Substitutions in a minibinder against cysteine dioxygenase

The target is cysteine dioxygenase from Planctomycetota.

Target sequence: MDTLLKNFIDRLESLPDKPSSDTLKTCLLEIDRRQLPIKEYTGFSSQGYKRNVVHVSGKCEIAVICFKKEQFTPIHDHGGSIGVTIVREGAMTEELFIKQPTGMITPTFTRKYRKGELAYINTATIHRISNTHTDDLVTINIYFPPLTLMNLYNLGNTQVEKWFADYSDFKGLIPR

Starting binder: MIDRRNLRNVRLVEEVPEDELDAVAAERGLELIREFKGVGVRFYARSDGSYYSAVRREGTWYLLKFKN

Backbone model:
């Protein structure tokens, strides 16, 4: 593992559990986010966005998430995790939602992020992330604790699906 | 490309109370092959060559079977 990336991981591991957005911002200002060596973790799929795990521990997870043009996530929460998304390449569109007492979700805002910008995630964040541009979108995503479970939401009904992290490819943990 | 179900590599088999996972795994013939201590993730193998994982959140283990 590259020394710059290892030092960044060590810095994140030194933070409190579930650090505040201000703490995360301070930590991220200490580094040149454009220079983090993530090339070996940058991978795409024609079948949808691709999540590439860089690091996972009891405290935090780092994932590089890559979107070709017109790819998007489902509408999801973060299972109680908090964190931050760094736009490394391209431009990111974030659609935000709130959950009504009935269980229905309602759109609130759409935000756009350019290369180098940060999008924070709290325990209430429900959103859909998309690449609405022609160039590839590459994001660095940091979660406290690891994003092991998400709820997936649908517009127009109250059905909720669970998504579970698949770490089978991380360091070859399960033979295939 | 937009069907989120096509992005999942596992299916949920059983929701298991936190303290019962070892007994449930034994009853299903699952052998623990890896554990991410502190993360709340375990991996199991079965003699038929299938693989399972378990993900813990809020006092519940979600037992998952890998798709071939």
């Amino acid at each position: 593992m590259d020394t710059l990336l290892k030092n960044f991981i060590d810095r994140l591991e030194s933070l409190p559990d579930k650090p505040s957005s201000d703490t995360l911002k301070t930590c991220l200002l200490e580094i040149d986010r454009r220079q983090l060596p993530i090339k070996e973790y940058t991978g795409f799929s024609s079948q949808g966005y691709k999540r590439n795990v860089v690091h996972v521990s009891g405290k935090c997870e780092i994932a590089v998430i890559c979107f070709k043009k017109e790819q998007f996530t489902p509408i999801h929460d973060h299972g109680g995790s908090i964190g931050v998304t760094i736009v490394r390449e391209g431009a990111m569109t974030e659609e935000l939602f709130i959950k009504q007492p009935t269980g229905m979700i309602t759109p609130t805002f759409t935000r756009k992020y350019r290369k180098g910008e940060l999008a924070y995630i709290n325990t209430a964040t429900i959103h859909r992330i998309s690449n609405t541009h022609t160039d590839d979108l590459v994001t660095i995503n940091i979660y406290f604790p690891p994003l092991t479970l998400m709820n997936l939401y649908n517009l127009g009904n109250t059905q909720v699906e669970k998504w579970f992290a698949d770490y089978s490819d991380f360091k070859g943990l399960i033979p295939r | 490309m937009i069907d989120r179900r096509n992005l999942r590599n596992v299916r949920l088999v059983e929701e298991v109370p936190e303290d019962e996972l070892d007994a449930v795994a034994a009853e299903r013939g699952l052998e623990l092959i890896r554990e991410f201590k502190g993360v709340g993730v375990r991996f199991y193998a079965r003699s038929d060559g299938s693989y399972y994982s378990a993900v813990r959140r809020e006092g519940t283990w979600y037992l998952l079977k890998f798709k071939n």

All structures and binding effects here are computational predictions, not experimental measurements.

The first design makes the substitution Y62E in the binder's fifth strand, where tyrosine rests against target Leu149, Lys162 and Phe164. This is predicted to be deleterious, so the start remains the working design. The variant cannot be placed reliably on the target, but glutamate is probably too small and too charged for this largely nonpolar patch.

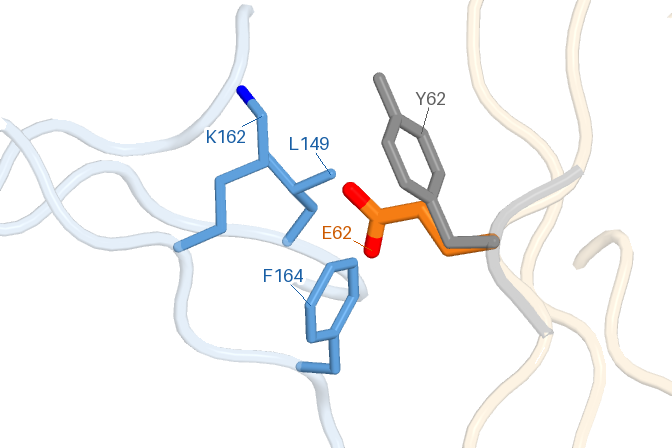
Y62E laid onto the earlier pose, with the old side chain gray, the new one orange, and target Leu149, Lys162 and Phe164 blue. Here and below, any dashes link polar atoms that lie close in one sampled model; the text goes by what most predictions agree on, which may be fewer bonds.

F36Y adds a hydroxyl to a second-strand ring that touches target Val56, Tyr167, Phe170 and Leu173. The substitution is predicted to be neutral and is not kept. Tyr36 only grazes Leu173, while binder Arg57 gains a hydrogen bond to target Ser81, so gains and losses may cancel.

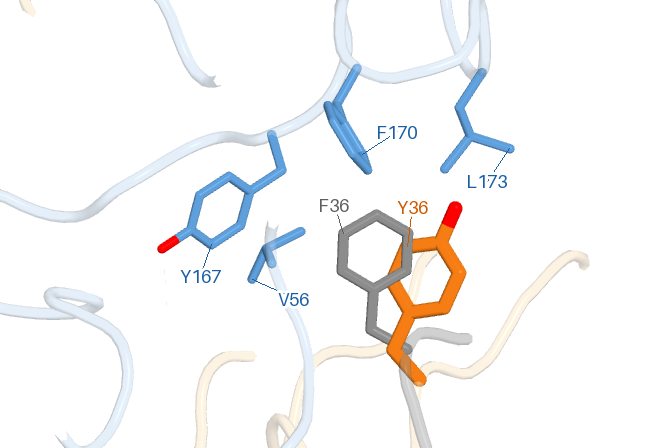
F36Y with target Val56, Tyr167, Phe170 and Leu173.

In the fourth strand, R57H replaces an arginine that hydrogen bonds to target Thr148 and the backbone of Gly79 and Pro146. It is expected to enhance affinity greatly and joins the working design. His57 keeps the Gly79 bond and lies against Gly79 and Leu149, and binder Arg34 gains a bond to the backbone of target Phe170. A compact ring probably combines bonding and packing here better than a long, flexible side chain.

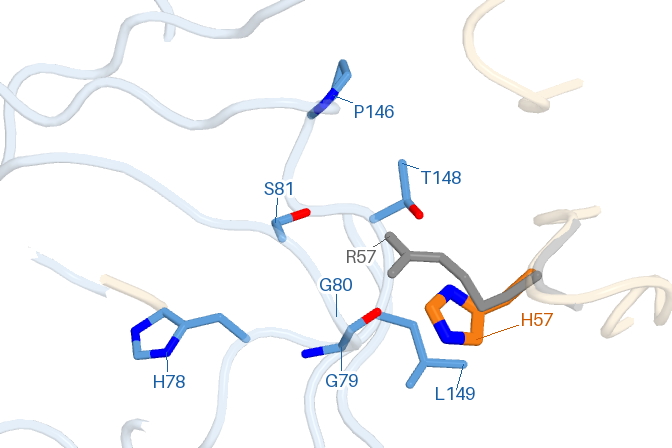
R57H with target Gly79, Pro146, Thr148 and Leu149.

I2L/L12A alters a loop isoleucine that brushes target Tyr49 and a first-strand leucine with no lasting target contact. The pair is expected to reduce affinity and is dropped. Neither new residue engages the target, but the binder shifts, losing contacts that include its Arg8 salt bridge to target Asp166. The effect looks indirect and cannot be assigned to either substitution.

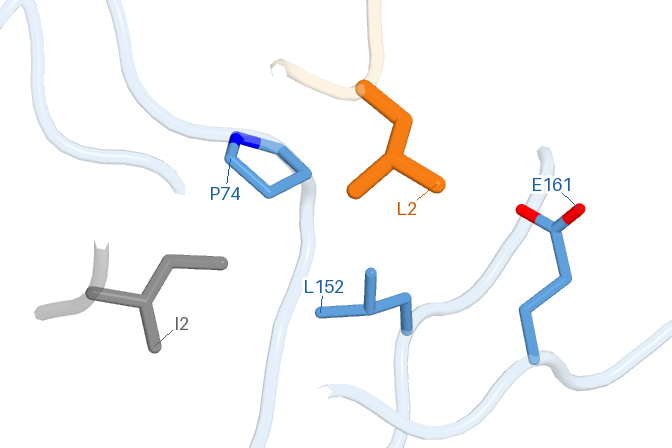
I2L, with the old binder laid onto the new pose, near target Pro74, Leu152 and Glu161.

N9E changes a loop asparagine in marginal contact with target Asp166. The predicted effect is neutral, and Asn9 stays. Glu9 finds no stable partner, and the shifted binder trades its Arg34 backbone bond for contacts with target Tyr49 and Trp163, perhaps an even exchange.

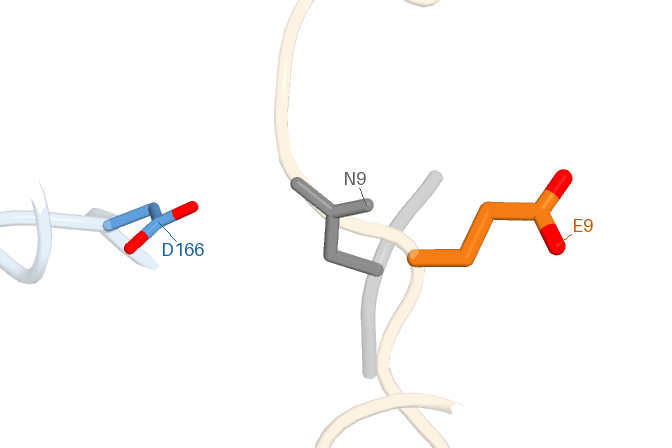
N9E with target Asp166.

L64F enlarges a fifth-strand residue that sits against target Phe164. This is predicted to be severely damaging, so leucine remains. No dependable bound arrangement emerges to explain why, though the rigid ring may not fit the space that leucine fills.

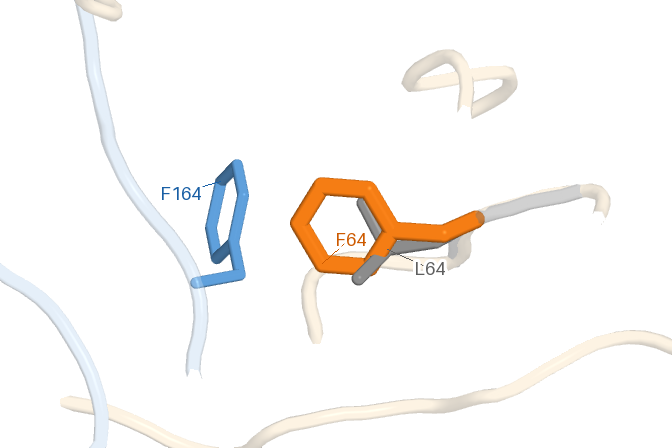
L64F laid onto the earlier pose beside target Phe164.

K67R exchanges positive side chains at a loop position with no persistent target contact. It is predicted to be tolerated, without benefit, and is left out. Arginine makes no lasting contact either, which likely explains the result.

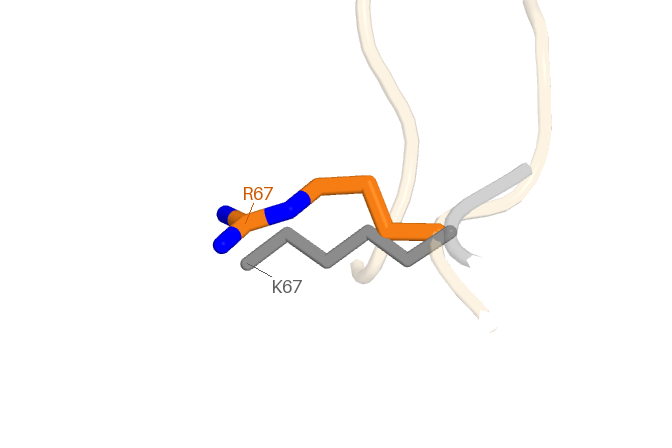
K67R, with no target residue close enough to draw.

F36M replaces the ring that now contacts target Val56, Tyr167 and Phe170. The substitution is predicted to be beneficial and is carried forward. Met36 touches Val56, Tyr167 and Leu173, and a shift brings binder Asn9 to target Asp166 and binder Leu12 to target Phe164, at the cost of some other contacts. Methionine's flexibility may let the binder settle differently while keeping nonpolar packing.

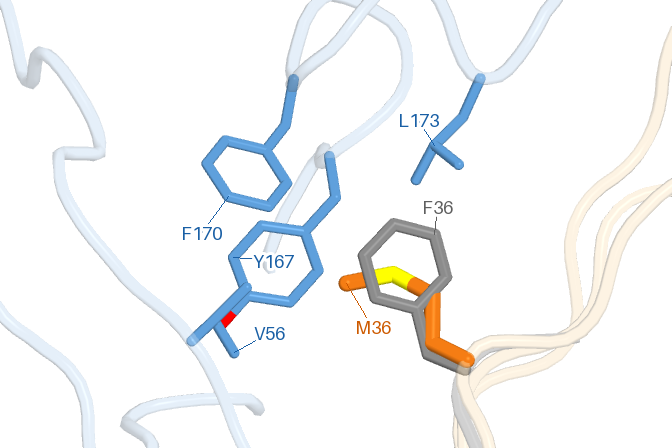
F36M with target Val56, Tyr167, Phe170 and Leu173.

V39S changes a loop valine nestled against target Val56, Ser57 and Pro146. Affinity is expected to fall sharply, and valine is retained. Ser39 still touches Pro146 and forms a backbone hydrogen bond with target Gly58, but it leaves Val56 and Ser57 as the binder moves. The new bond apparently cannot replace valine's nonpolar packing.

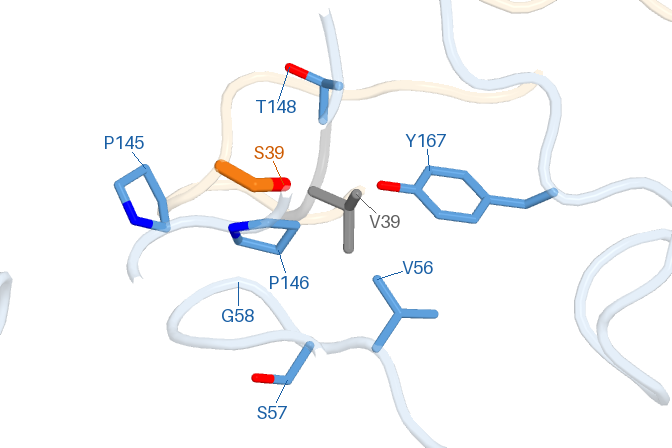
V39S with target Val56, Ser57, Gly58 and Pro146.

F43Y/F66H alters third-strand Phe43, which contacts target Tyr167, Ser168, Leu173 and Ile174, and fifth-strand Phe66, which contacts Ser168 and Ile174. Together they are predicted to be advantageous, and both enter the working design. In a shifted pose, Tyr43 packs against Tyr167 and Ser168 and hydrogen bonds to their backbone and to target Asp166, which His66 only skims. Binder Arg34 also bonds to the target backbone at Tyr167 and Phe170. This polar network plausibly helps, though neither substitution is tested alone.

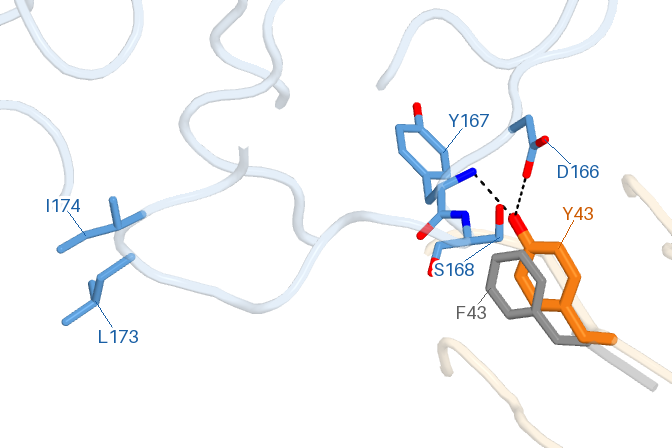
F43Y with target Asp166, Tyr167, Ser168, Leu173 and Ile174.

Y43K puts a flexible, positive side chain where that tyrosine meets target Asp166, Tyr167 and Ser168. It is predicted to be deleterious and is discarded. Lys43 bonds to Ser168 and the Asp166 backbone but loses Tyr167, and binder Arg34 loses its backbone bonds. Hydrogen bonding without the ring's packing seems insufficient.

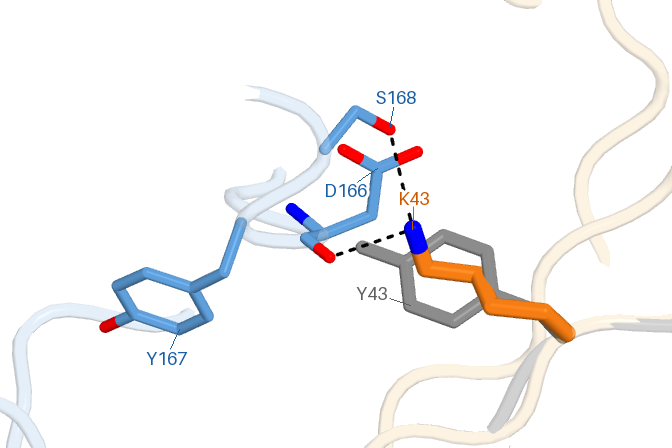
Y43K with target Asp166, Tyr167 and Ser168.

R4N shortens a loop residue that lightly touches target Gln47 and Gly48. Affinity is expected to stay about the same, so the working design is unchanged. Asn4 rests on target Tyr49, apparently adding little.

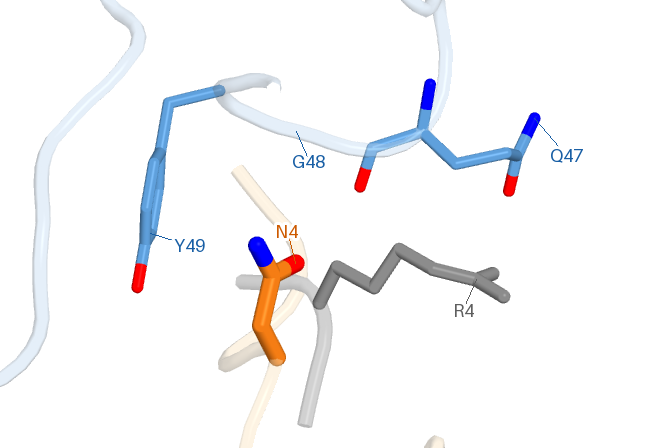
R4N with target Gln47, Gly48 and Tyr49.

R4F puts an aromatic ring in place of the same arginine beside target Gln47 and Gly48. This too is predicted to be neutral and is not adopted. Phe4 holds no steady contact, suggesting that the position is peripheral.

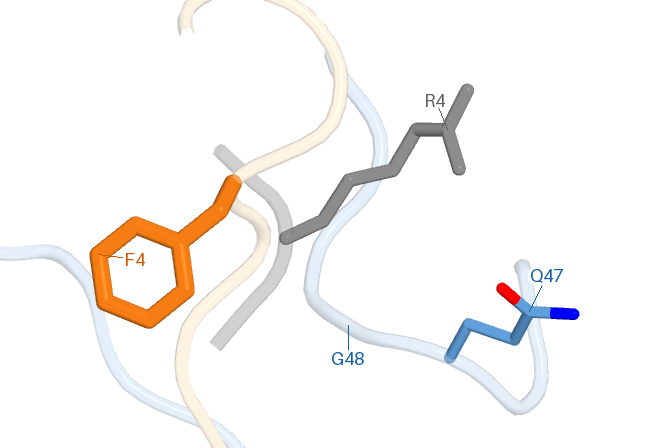
R4F with target Gln47 and Gly48.

R4E/M36R reverses the charge near target Gln47 and Gly48 and replaces the methionine lying on target Tyr167. The combination is predicted to be damaging and is set aside. Glu4 has no stable partner, while Arg36 leaves Tyr167 for target Leu173 and the Gly172 backbone. Charge at a nonpolar site is a plausible cause, but the two effects are not separated.

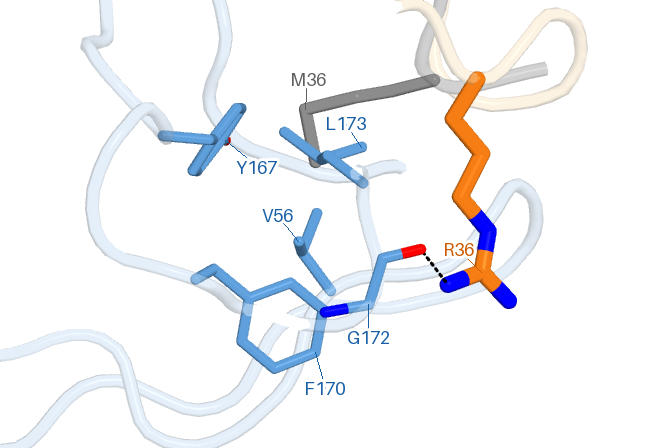
M36R with target Val56, Tyr167, Phe170, Gly172 and Leu173.

M36F restores the original ring where methionine touches target Tyr167. It is predicted to be neutral, so Met36 stays. Phe36 reaches target Val56, Tyr167, Phe170 and Ile174, yet the broader contact brings no clear gain. Methionine's earlier advantage may depend on its surroundings, which now include binder Tyr43 and His66.

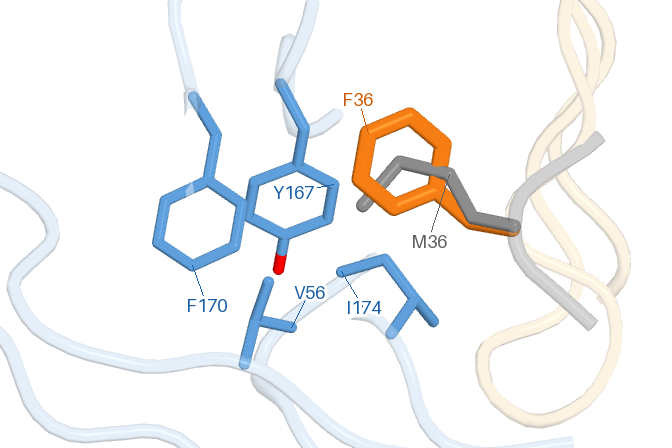
M36F with target Val56, Tyr167, Phe170 and Ile174.

The best design overall carries F36M/F43Y/R57H/F66H, a combination expected to enhance affinity greatly over the start, and its interface is modelled with confidence.

Final binder: MIDRRNLRNVRLVEEVPEDELDAVAAERGLELIREMKGVGVRYYARSDGSYYSAVRHEGTWYLLKHKN

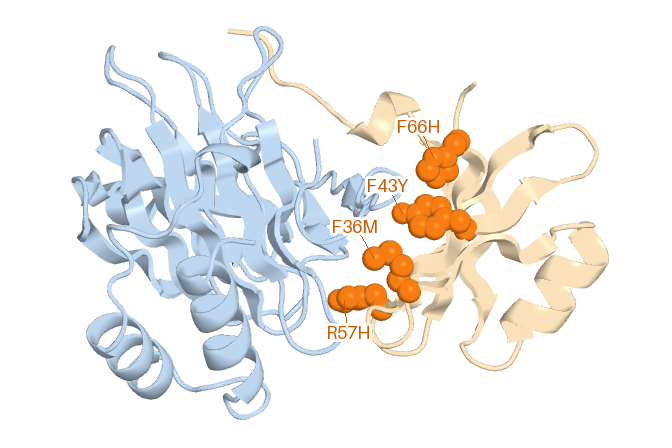
The final complex, with the target pale blue, the binder pale orange, and side chains that differ from the start as orange spheres.

Against this target, the predictions favor close packing supported by hydrogen bonds to the target backbone. Binder position 57 prefers histidine to arginine beside target Gly79 and Leu149. Position 43 suits an aromatic ring, with tyrosine, introduced alongside His66, bonding to the target stretch from Asp166 to Ser168 while binder Arg34 bonds to the backbone nearby. Position 36 accepts a sizeable uncharged side chain such as methionine or phenylalanine.

The predictions also favor keeping binder Val39 against target Val56 and Pro146, and binder Tyr62 and Leu64 against target Phe164. They argue against serine at 39, lysine at 43, glutamate at 62 and phenylalanine at 64, as well as the pairs I2L/L12A and R4E/M36R. The single substitutions tried at loop positions 4, 9 and 67 make little predicted difference.